The binder covered a patch of helices and loops on a flavodoxin-like domain-containing protein from Actinomycetota. Exposed leucines and prolines offered nonpolar surface there, with histidines, serines and several arginines around them. The binder was a 71-residue miniprotein that met this patch with two helices.

Target sequence: MRTLVVYESMFGSTRLVAEAIARGAADAGEAQALPVARADAEDLTGYDLVVVGGPTHLHGMSRPSSRRGAEQTAAKPGADETLEPGATETGVREWLSTLPSVHGRAAAFDTRRHAPALLTGRASNGIGKGLRHRGYDLVAESESFLVDKKSCLEPGEEARAEQWGRALAGTR

Starting binder sequence: VDDPLTEEWKESTLKNDGYRYLILRNAAKAGKMDKEAQDWKELLIEQVKFFDKVVELHKELLREEEERRRQ

Backbone model:
């Protein structure tokens, strides 16, 4: 089993989730996590499972304007958030639009604030839809991992991400 | 969908604001105007401010794209 986890992360928490998912999936073979910017160079047909995730912005996947907006918010005095390299560049929305139509197995995840999903939305819904549009079969329900108001991953979510990755790679 | 950002996004955002209001109101009716309900209210306010900022930044990006095409 070869698993690729493709992620977009602005402040690091989605990266931690993606890396944990890859650690869990590695129990069934090989797995790696790549930021979306590096995923362009990958030949996805070499993977048995493609997992895609990103932060939730305004109920969905990030957009150029929402990424710039998050960058500006992080630059304000008193903000504790540190921007990931390339955070305002290409996101998963744009990357999904460039994927060739293929047949494959995939799953989607997101990060979002700890509140009812109706309040925050779920970027993974849009990610899953984009993957299906490109011919992928979603092998599990999409998953959300929770962050606090400082964009830090909530306790236990990294372990939960690892367990989820293990379960995904264990399915047939 | 290739719908322009402004129209499809406005519709989705207005619908989502309505759901957010209903969530807070239902929590208050259930006697949940405690720390959780206050946290959710603060999150809603934060999201509305962020939406307004994102709309303005989208207008800036369109202007930047037009300027780049003129070069």
């Amino acid at each position: 089993m070869r698993t690729l986890v493709v992620y977009e992360s602005m402040f690091g928490s989605t990266r931690l989730v993606a890396e944990a998912i890859a650690r869990g999936a590695a129990d069934a073979g090989e797995a790696q996590a790549l930021p979306v910017a590096r995923a362009d160079a990958e030949d996805l047909t070499g993977y048995d499972l493609v997992v895609v995730g990103g932060p939730t912005h305004l109920h969905g996947m990030s957009r150029p304007s929402s990424r710039r907006g998050a960058e500006q918010t992080a630059a304000k005095p008193g903000a504790d958030e540190t921007l990931e390299p390339g955070a305002t560049e290409t996101g998963v929305r744009e990357w999904l639009s460039t994927l060739p139509s293929v047949h494959g197995r995939a799953a989607a995840f997101d990060t979002r604030r700890h509140a009812p999903a109706l309040l925050t939305g779920r970027a993974s819904n849009g990610i899953g839809k984009g993957l299906r549009h490109r011919g992928y079969d979603l092998v599990a329900e999409s998953e959300s991992f929770l962050v606090d108001k400082k964009s830090c991953l909530e306790p236990g979510e990294e372990a939960r991400a690892e367990q989820w990755g293990r379960a995904l790679a264990g399915t047939r | 969908v290739d719908d322009p950002l402004t129209e499809e996004w406005k519709e989705s955002t207005l619908k989502n604001d309505g759901y957010r209001y209903l969530i807070l109101r239902n929590a208050a009716k259930a006697g949940k105007m405690d720390k959780e309900a206050q946290d959710w209210k603060e999150l809603l306010i934060e999201q509305v401010k962020f939406f307004d900022k994102v709309v303005e930044l989208h207008k800036e990006l369109l202007r930047e794209e037009e300027e780049r095409r003129r070069q």

Every structure and outcome here was computed, so the rankings reflect predicted interfaces and no binding experiment.

At the start, the binder's second helix supplied most of the contacts, from Trp40 on target Ala115, Pro116 and Leu119, through Phe50 and Val54 on target Leu58, to a salt bridge between Glu64 and target Arg68. Its first helix contributed Trp9 and Arg20. This design served as the current lead until another outranked it.

## Design 1: positions 19 and 54

The pair p.Tyr19Phe and p.Val54Glu ranked worse than the start. Binder Tyr19 had made no steady contact, whereas Val54 had rested against target Leu58, Ser65 and Ser66. The variant could not be placed reliably, but burying a carboxylate where valine had fitted was a plausible cost.

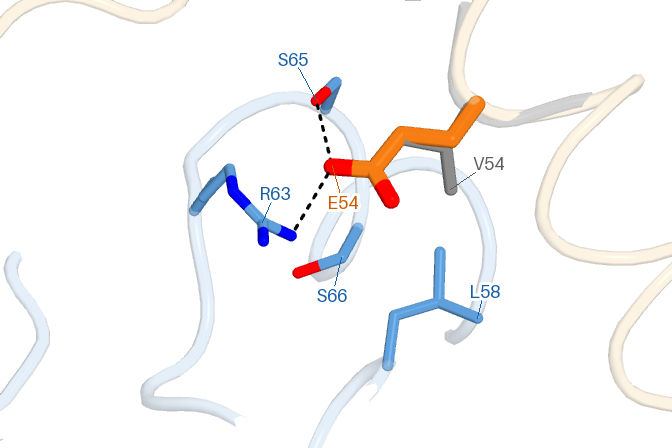
The p.Val54Glu site, with the old side chain gray, the new one orange, and target Leu58, Arg63, Ser65 and Ser66 blue. Only one of the repeated predictions is pictured each time, with dashes for its possible hydrogen bonds; the text follows the consensus of the predictions, so the two can differ.

## Design 2: positions 5 and 47

With p.Leu5Ser and p.Gln47Met, predicted binding was far weaker. Leu5, in the binder's opening loop, had no regular partner, and Gln47 in the second helix only grazed target Leu58, Leu119 and Thr120. No dependable complex emerged, and these sparse contacts did not explain so large a loss.

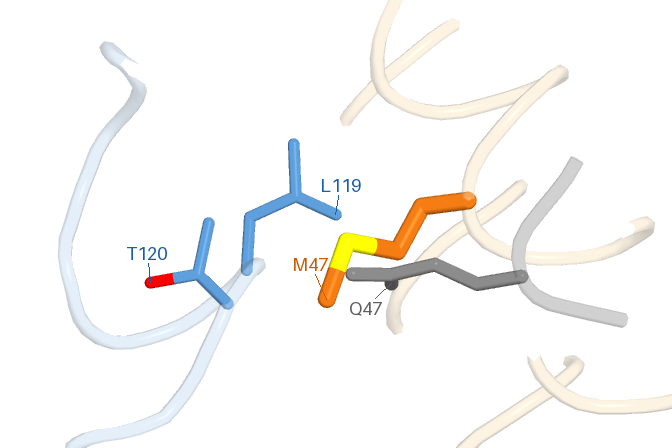
The p.Gln47Met replacement near target Leu119 and Thr120, with the variant laid onto the earlier pose.

## Design 3: positions 47 and 53

Combining p.Gln47Leu with p.Lys53Leu was computed to be strongly unfavorable. Binder Lys53 had lain against target Gly69 and hydrogen-bonded to target Gln72, a bond that a leucine side chain cannot make. That loss may have mattered, as may another nonpolar substitute for Gln47, but the new pose was too uncertain to tell.

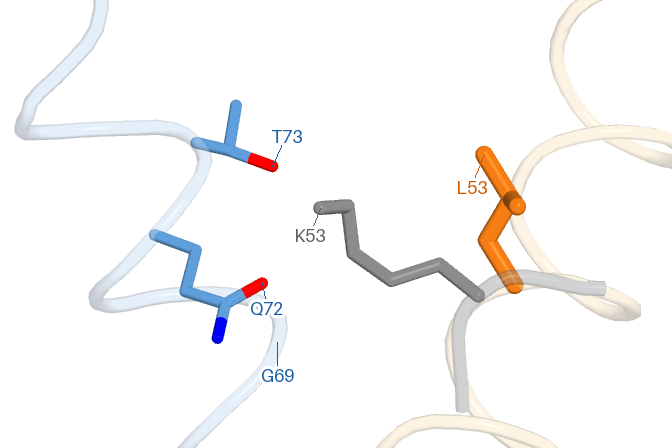
The p.Lys53Leu replacement superposed on the earlier pose, beside target Gly69, Gln72 and Thr73.

## Design 4: positions 17, 20 and 57

The design carrying p.Asp17Phe, p.Arg20Leu and p.Leu57Gln was predicted to bind far more tightly and became the current lead. In the first helix, Arg20 had hydrogen-bonded to target His59 and the backbone of target Leu119. Leu20 gave up those bonds and nestled against target Leu118 and Leu119, while Phe17 brushed target Leu58 where aspartate had made no steady contact.

In the second helix, Gln57 kept leucine's packing on target Ser65 and Arg68 and added hydrogen bonds to target Arg68 and Gln72. Binder Asp3 also gained contact with target Pro64 and a salt bridge to target Arg63. Matching nonpolar groups to the leucines and an amide to the polar helix probably helped, although no single replacement could be credited.

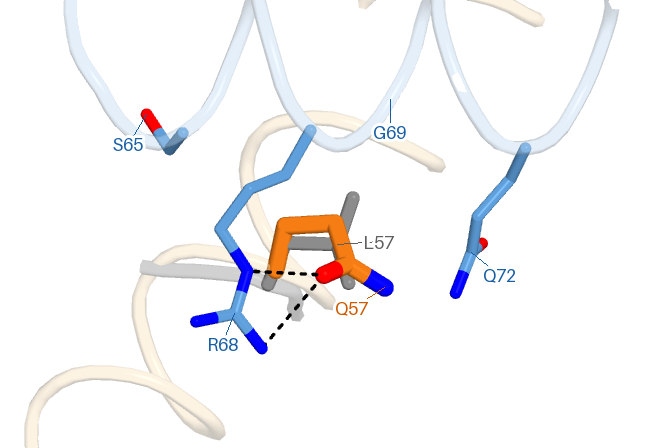
The p.Leu57Gln site with target Ser65, Arg68, Gly69 and Gln72.

## Design 5: positions 4, 9 and 57

Together, p.Pro4Leu, p.Trp9Glu and p.Gln57Ile ranked far worse than the new lead. Leu4 kept the backbone hydrogen bond to target Arg63 but lost proline's packing on target Arg93. Glu9 exchanged tryptophan's contacts with target Leu58 and Arg63 for salt bridges to both arginines. Ile57 lost glutamine's hydrogen bonds, and binder Asp3 let go of target Arg63 and Pro64. These losses apparently outweighed the gains, which included links from binder Glu8 and Ser12 to target Lys129 and His59, respectively.

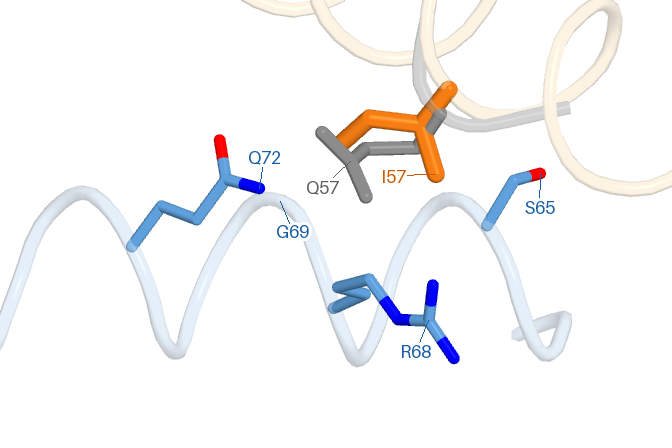
The p.Gln57Ile replacement facing target Ser65, Arg68, Gly69 and Gln72.

## Design 6: positions 1 and 4

Predicted binding was weaker after p.Val1Leu and p.Pro4Trp. Leu1 lost valine's faint contact with target Pro64. Trp4 leaned on target Arg63, without proline's backbone hydrogen bond to it or the packing on target Arg93. Neighboring binder Asp3 also shed contacts, suggesting that the larger side chains had shifted the opening loop.

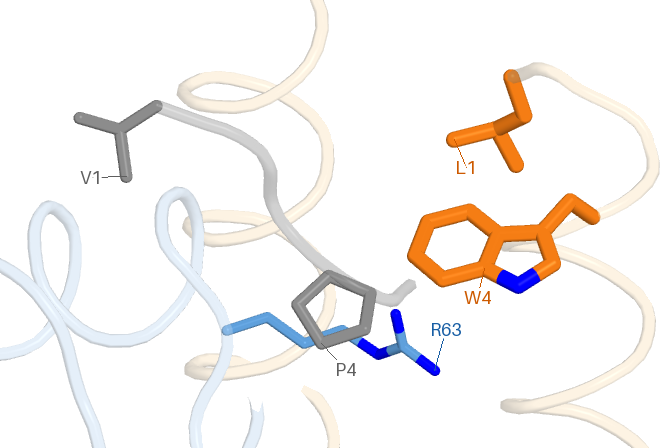
The p.Pro4Trp and p.Val1Leu sites with target Arg63, the old binder laid onto the new pose.

## Design 7: positions 9 and 40

The replacements p.Trp9Asp and p.Trp40Tyr gave a design predicted to bind far more weakly. Trp9 had covered target Leu58 and Arg63, and Trp40 had covered target Ala115, Pro116 and Leu119. Removing both indole rings probably cost packing on both binder helices, though no trustworthy pose was available to show it.

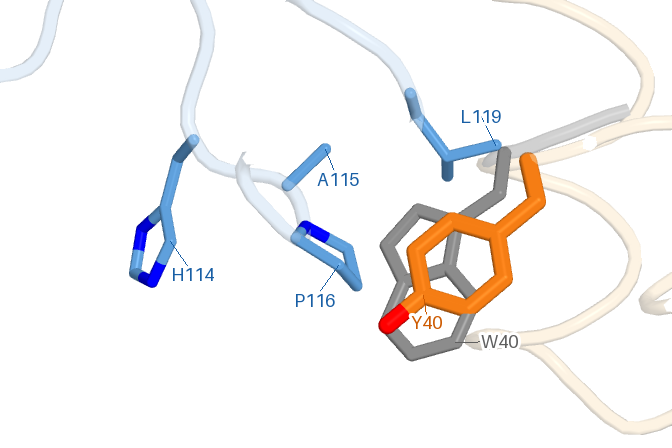
The p.Trp40Tyr site with target His114, Ala115, Pro116 and Leu119.

## Design 8: positions 5 and 64

A design with p.Leu5Asn and p.Glu64Pro ranked far worse. In the current lead, Leu5 touched target Arg63 and Glu64 paired with target Arg68. Proline cannot form that salt bridge and tends to disrupt helices, while asparagine offers less nonpolar surface than leucine. Either could have contributed, and the binding geometry remained unresolved.

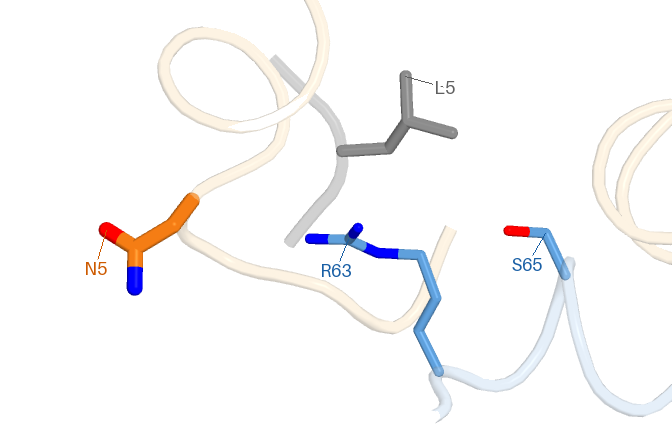
The p.Leu5Asn replacement near target Arg63 and Ser65, overlaid on the earlier pose.

## Design 9: positions 16, 53 and 58

Introducing p.Asn16Gln, p.Lys53Glu and p.His58Leu was computed to be highly unfavorable. Binder Asn16 and His58 had only skimmed target His59 and Ser65, respectively. Lys53 had more to lose, through its contacts with target Gly69 and Gln72. Its charge reversal was a reasonable suspect, but with three replacements and no reliable pose the cause stayed open.

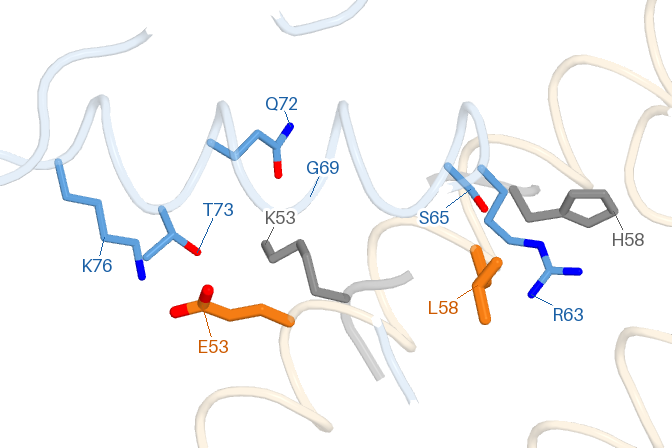
The p.Lys53Glu and p.His58Leu replacements laid onto the earlier pose, with target residues including Ser65, Gly69, Gln72 and Lys76.

## Design 10: positions 9 and 57

With p.Trp9Glu and p.Gln57Leu, the binder was predicted to bind more weakly. Glu9 formed a salt bridge to target Arg63 in place of the aromatic packing. Leu57 still lay against target Ser65, Arg68 and Gln72 but made no hydrogen bonds. As in design 5, this suggested a preference for glutamine at 57, although both designs also carried Glu9.

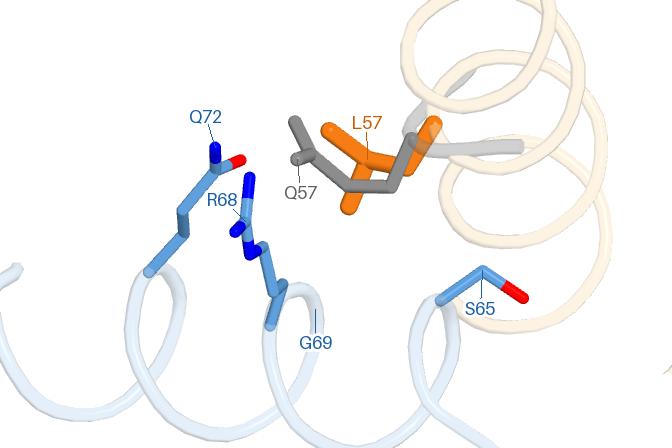
The p.Gln57Leu site beside target Ser65, Arg68, Gly69 and Gln72.

## Design 11: positions 16 and 54

The combination of p.Asn16Thr and p.Val54Ser ranked worse. Thr16 touched target His59 as lightly as asparagine had. Ser54 reached only target Ser66, losing target Leu58 and Ser65, and binder Asp3 lost contacts with target Pro64 and Ser65. Taken with design 1, this pointed to a need for nonpolar bulk at 54.

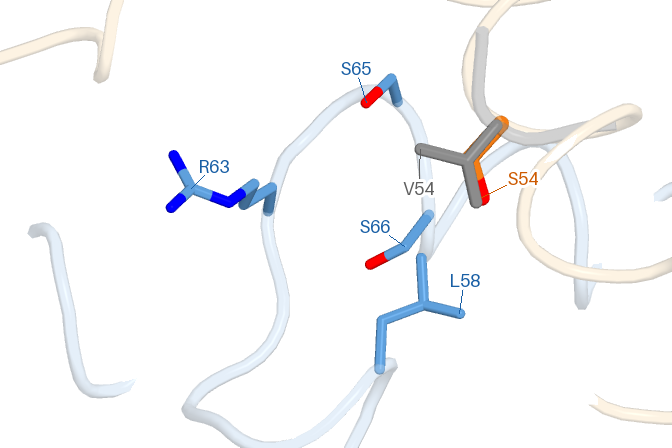
The p.Val54Ser replacement among target Leu58, Arg63, Ser65 and Ser66.

## Design 12: positions 2 and 50

Predicted binding was much weaker with p.Asp2Pro and p.Phe50Arg. Phe50 had spanned target His57, Leu58, Ser66, Gly69 and Ala70, of which arginine retained only Leu58. Pro2 lost a marginal contact with target Pro64. Binder Pro4, Leu44 and Phe51 also lost packing, although Tyr19 reached target Leu118. A flexible, charged chain was probably a poor substitute for a ring seated between the target's loop and helix.

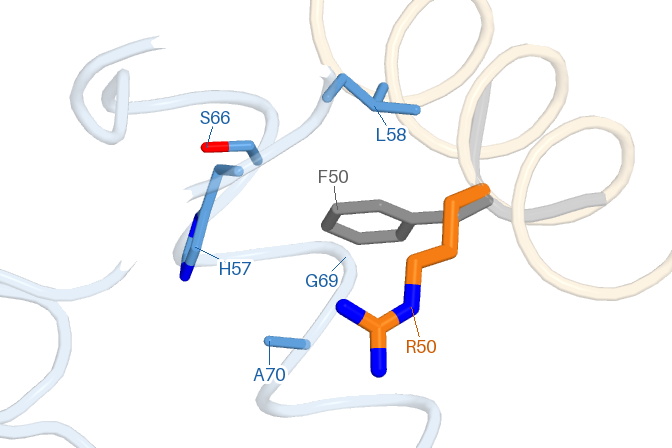
The p.Phe50Arg site with target His57, Leu58, Ser66, Gly69 and Ala70.

## Design 13: positions 40, 43 and 61

The set p.Trp40Val, p.Leu43Met and p.Leu61His ranked far worse. At one end of the second helix, Trp40 had covered target Ala115, Pro116 and Leu119, and Leu43 had met target Arg113 and Leu119. Farther along, Leu61 had rested on target Pro64, Ser65 and Arg68. The variant had no convincing placement, but shrinking the tryptophan and adding polarity at 61 could have loosened both ends.

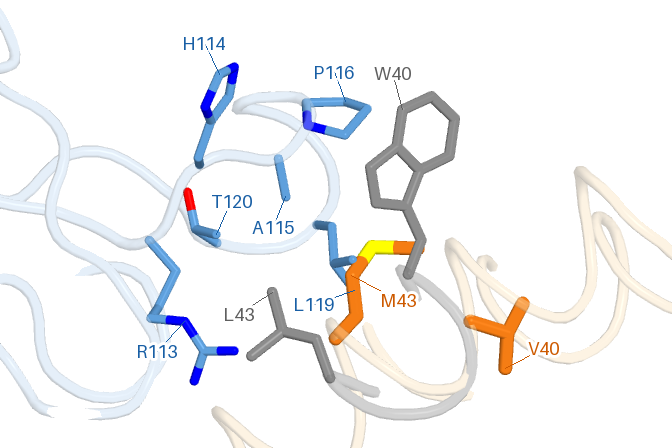
The p.Leu43Met and p.Trp40Val replacements overlaid on the earlier pose, near target Arg113, Ala115, Pro116 and Leu119.

## Design 14: positions 19 and 20

The pair p.Tyr19Lys and p.Leu20Met was computed to be favorable, and this design replaced design 4 as the current lead. Unlike tyrosine, Lys19 packed against target Leu118, presumably through its methylene groups. Met20 held target Leu119, where leucine had touched both. Binder Asn16 gained target Leu118 and Phe17 gained target His59, while Leu44 lost target Leu119. The first helix seemed to have settled more broadly onto the surface.

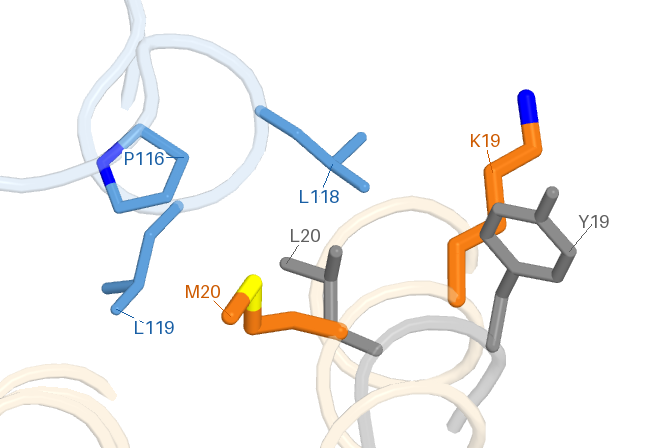
The p.Leu20Met and p.Tyr19Lys sites with target Pro116, Leu118 and Leu119.

## Design 15: positions 9 and 20

After p.Trp9Glu and p.Met20Val, predicted binding was essentially unchanged, and design 14 remained the current lead. Glu9 again traded packing for a salt bridge to target Arg63. Val20 touched target Leu118 as well as Leu119, and binder Pro4 lost target Arg93. Either both replacements were tolerated or their effects cancelled.

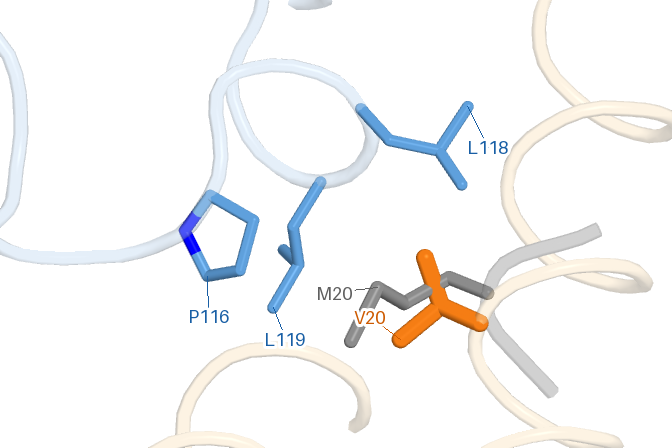
The p.Met20Val replacement facing target Pro116, Leu118 and Leu119.

## Design 16: positions 9 and 13

Predicted binding was stronger with p.Trp9Glu and p.Thr13Ile, and both were carried into the current lead. Thr13 had scarcely reached target Leu58 and His59, whereas Ile13 packed against both. It may thus have covered the leucine that Trp9 vacated, while Glu9 paired with target Arg63. The opening loop also changed partners: binder Asp2 gained target Pro64 and hydrogen bonds to target Ser65, as Asp3 lost packing and its salt bridge to target Arg63. Ile13 was never tested alone, so its share remained an inference.

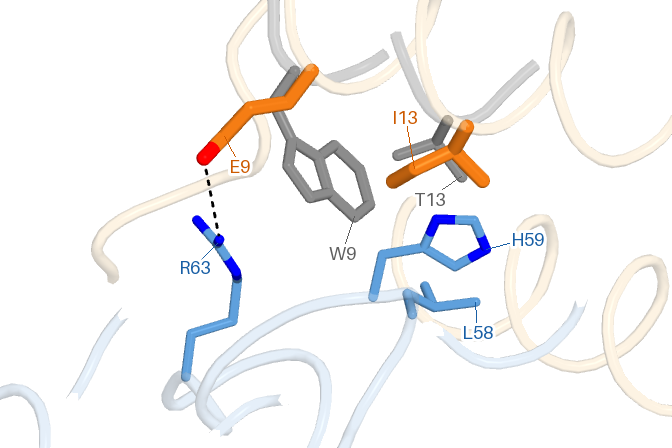
The p.Trp9Glu and p.Thr13Ile sites with target Leu58, His59 and Arg63.

## Design 17: positions 2 and 61

A design with p.Asp2Pro and p.Leu61Met ranked about level with the current lead and was not kept. Met61 reproduced leucine's contacts with target Pro64, Ser65 and Arg68. Pro2 lost the hydrogen bonds to target Ser65 and only grazed target Pro64. Binder Asp3 lost packing on target Arg93 but regained its salt bridge to target Arg63, perhaps compensating.

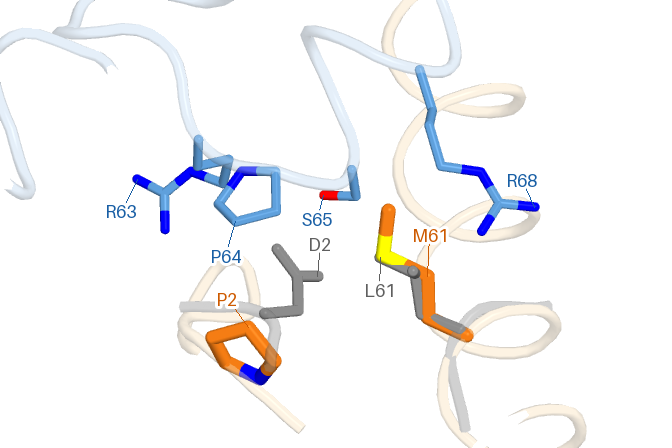
The p.Leu61Met and p.Asp2Pro sites with target Arg63, Pro64, Ser65 and Arg68.

## The resulting interface

Design 16 was the best overall and ranked far better than the start. It differed by p.Trp9Glu, p.Thr13Ile, p.Asp17Phe, p.Tyr19Lys, p.Arg20Met and p.Leu57Gln.

Final binder sequence: VDDPLTEEEKESILKNFGKMYLILRNAAKAGKMDKEAQDWKELLIEQVKFFDKVVEQHKELLREEEERRRQ

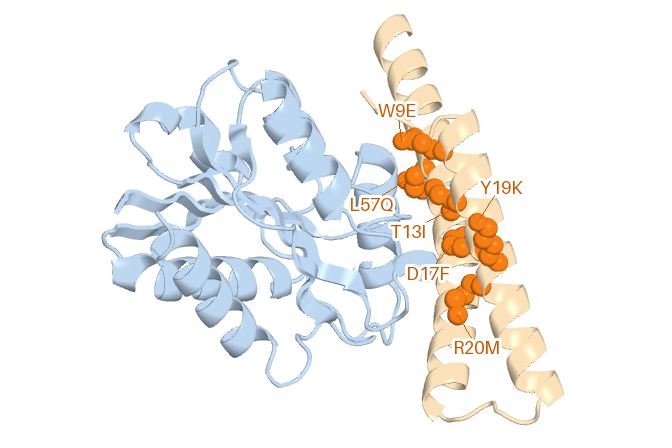
The whole final complex, with the target pale blue, the binder pale orange and the side chains that differ from the start as orange spheres.

The predictions favored nonpolar cover for two target patches. Around target Leu58, the binder used aromatic Phe50 and Phe51 with branched Val54 and Ile13. Around target Pro116, Leu118 and Leu119, it used bulky Trp40, Leu43, Leu44, the long chain of Lys19 and a nonpolar residue at 20, where methionine, leucine and valine all appeared in well-ranked designs.

At the edges, the predictions favored polar partners: Gln57 hydrogen-bonding to target Arg68 and Gln72, Lys53 to target Gln72, and Asp3, Glu9, Glu46 and Glu64 pairing with target Arg93, Arg63, Arg113 and Arg68, respectively. Glu9 accompanied an improvement only alongside Ile13, so a new salt bridge was no guarantee of stronger predicted binding.

The choices to avoid, judging from the poorer designs, were charged or polar side chains at binder positions 50 and 54, smaller ones at 40, nonpolar ones at 47 and 57, loss of Pro4 or Lys53, and proline in the second helix. Because every design changed several residues, each of these preferences was inferred from combinations.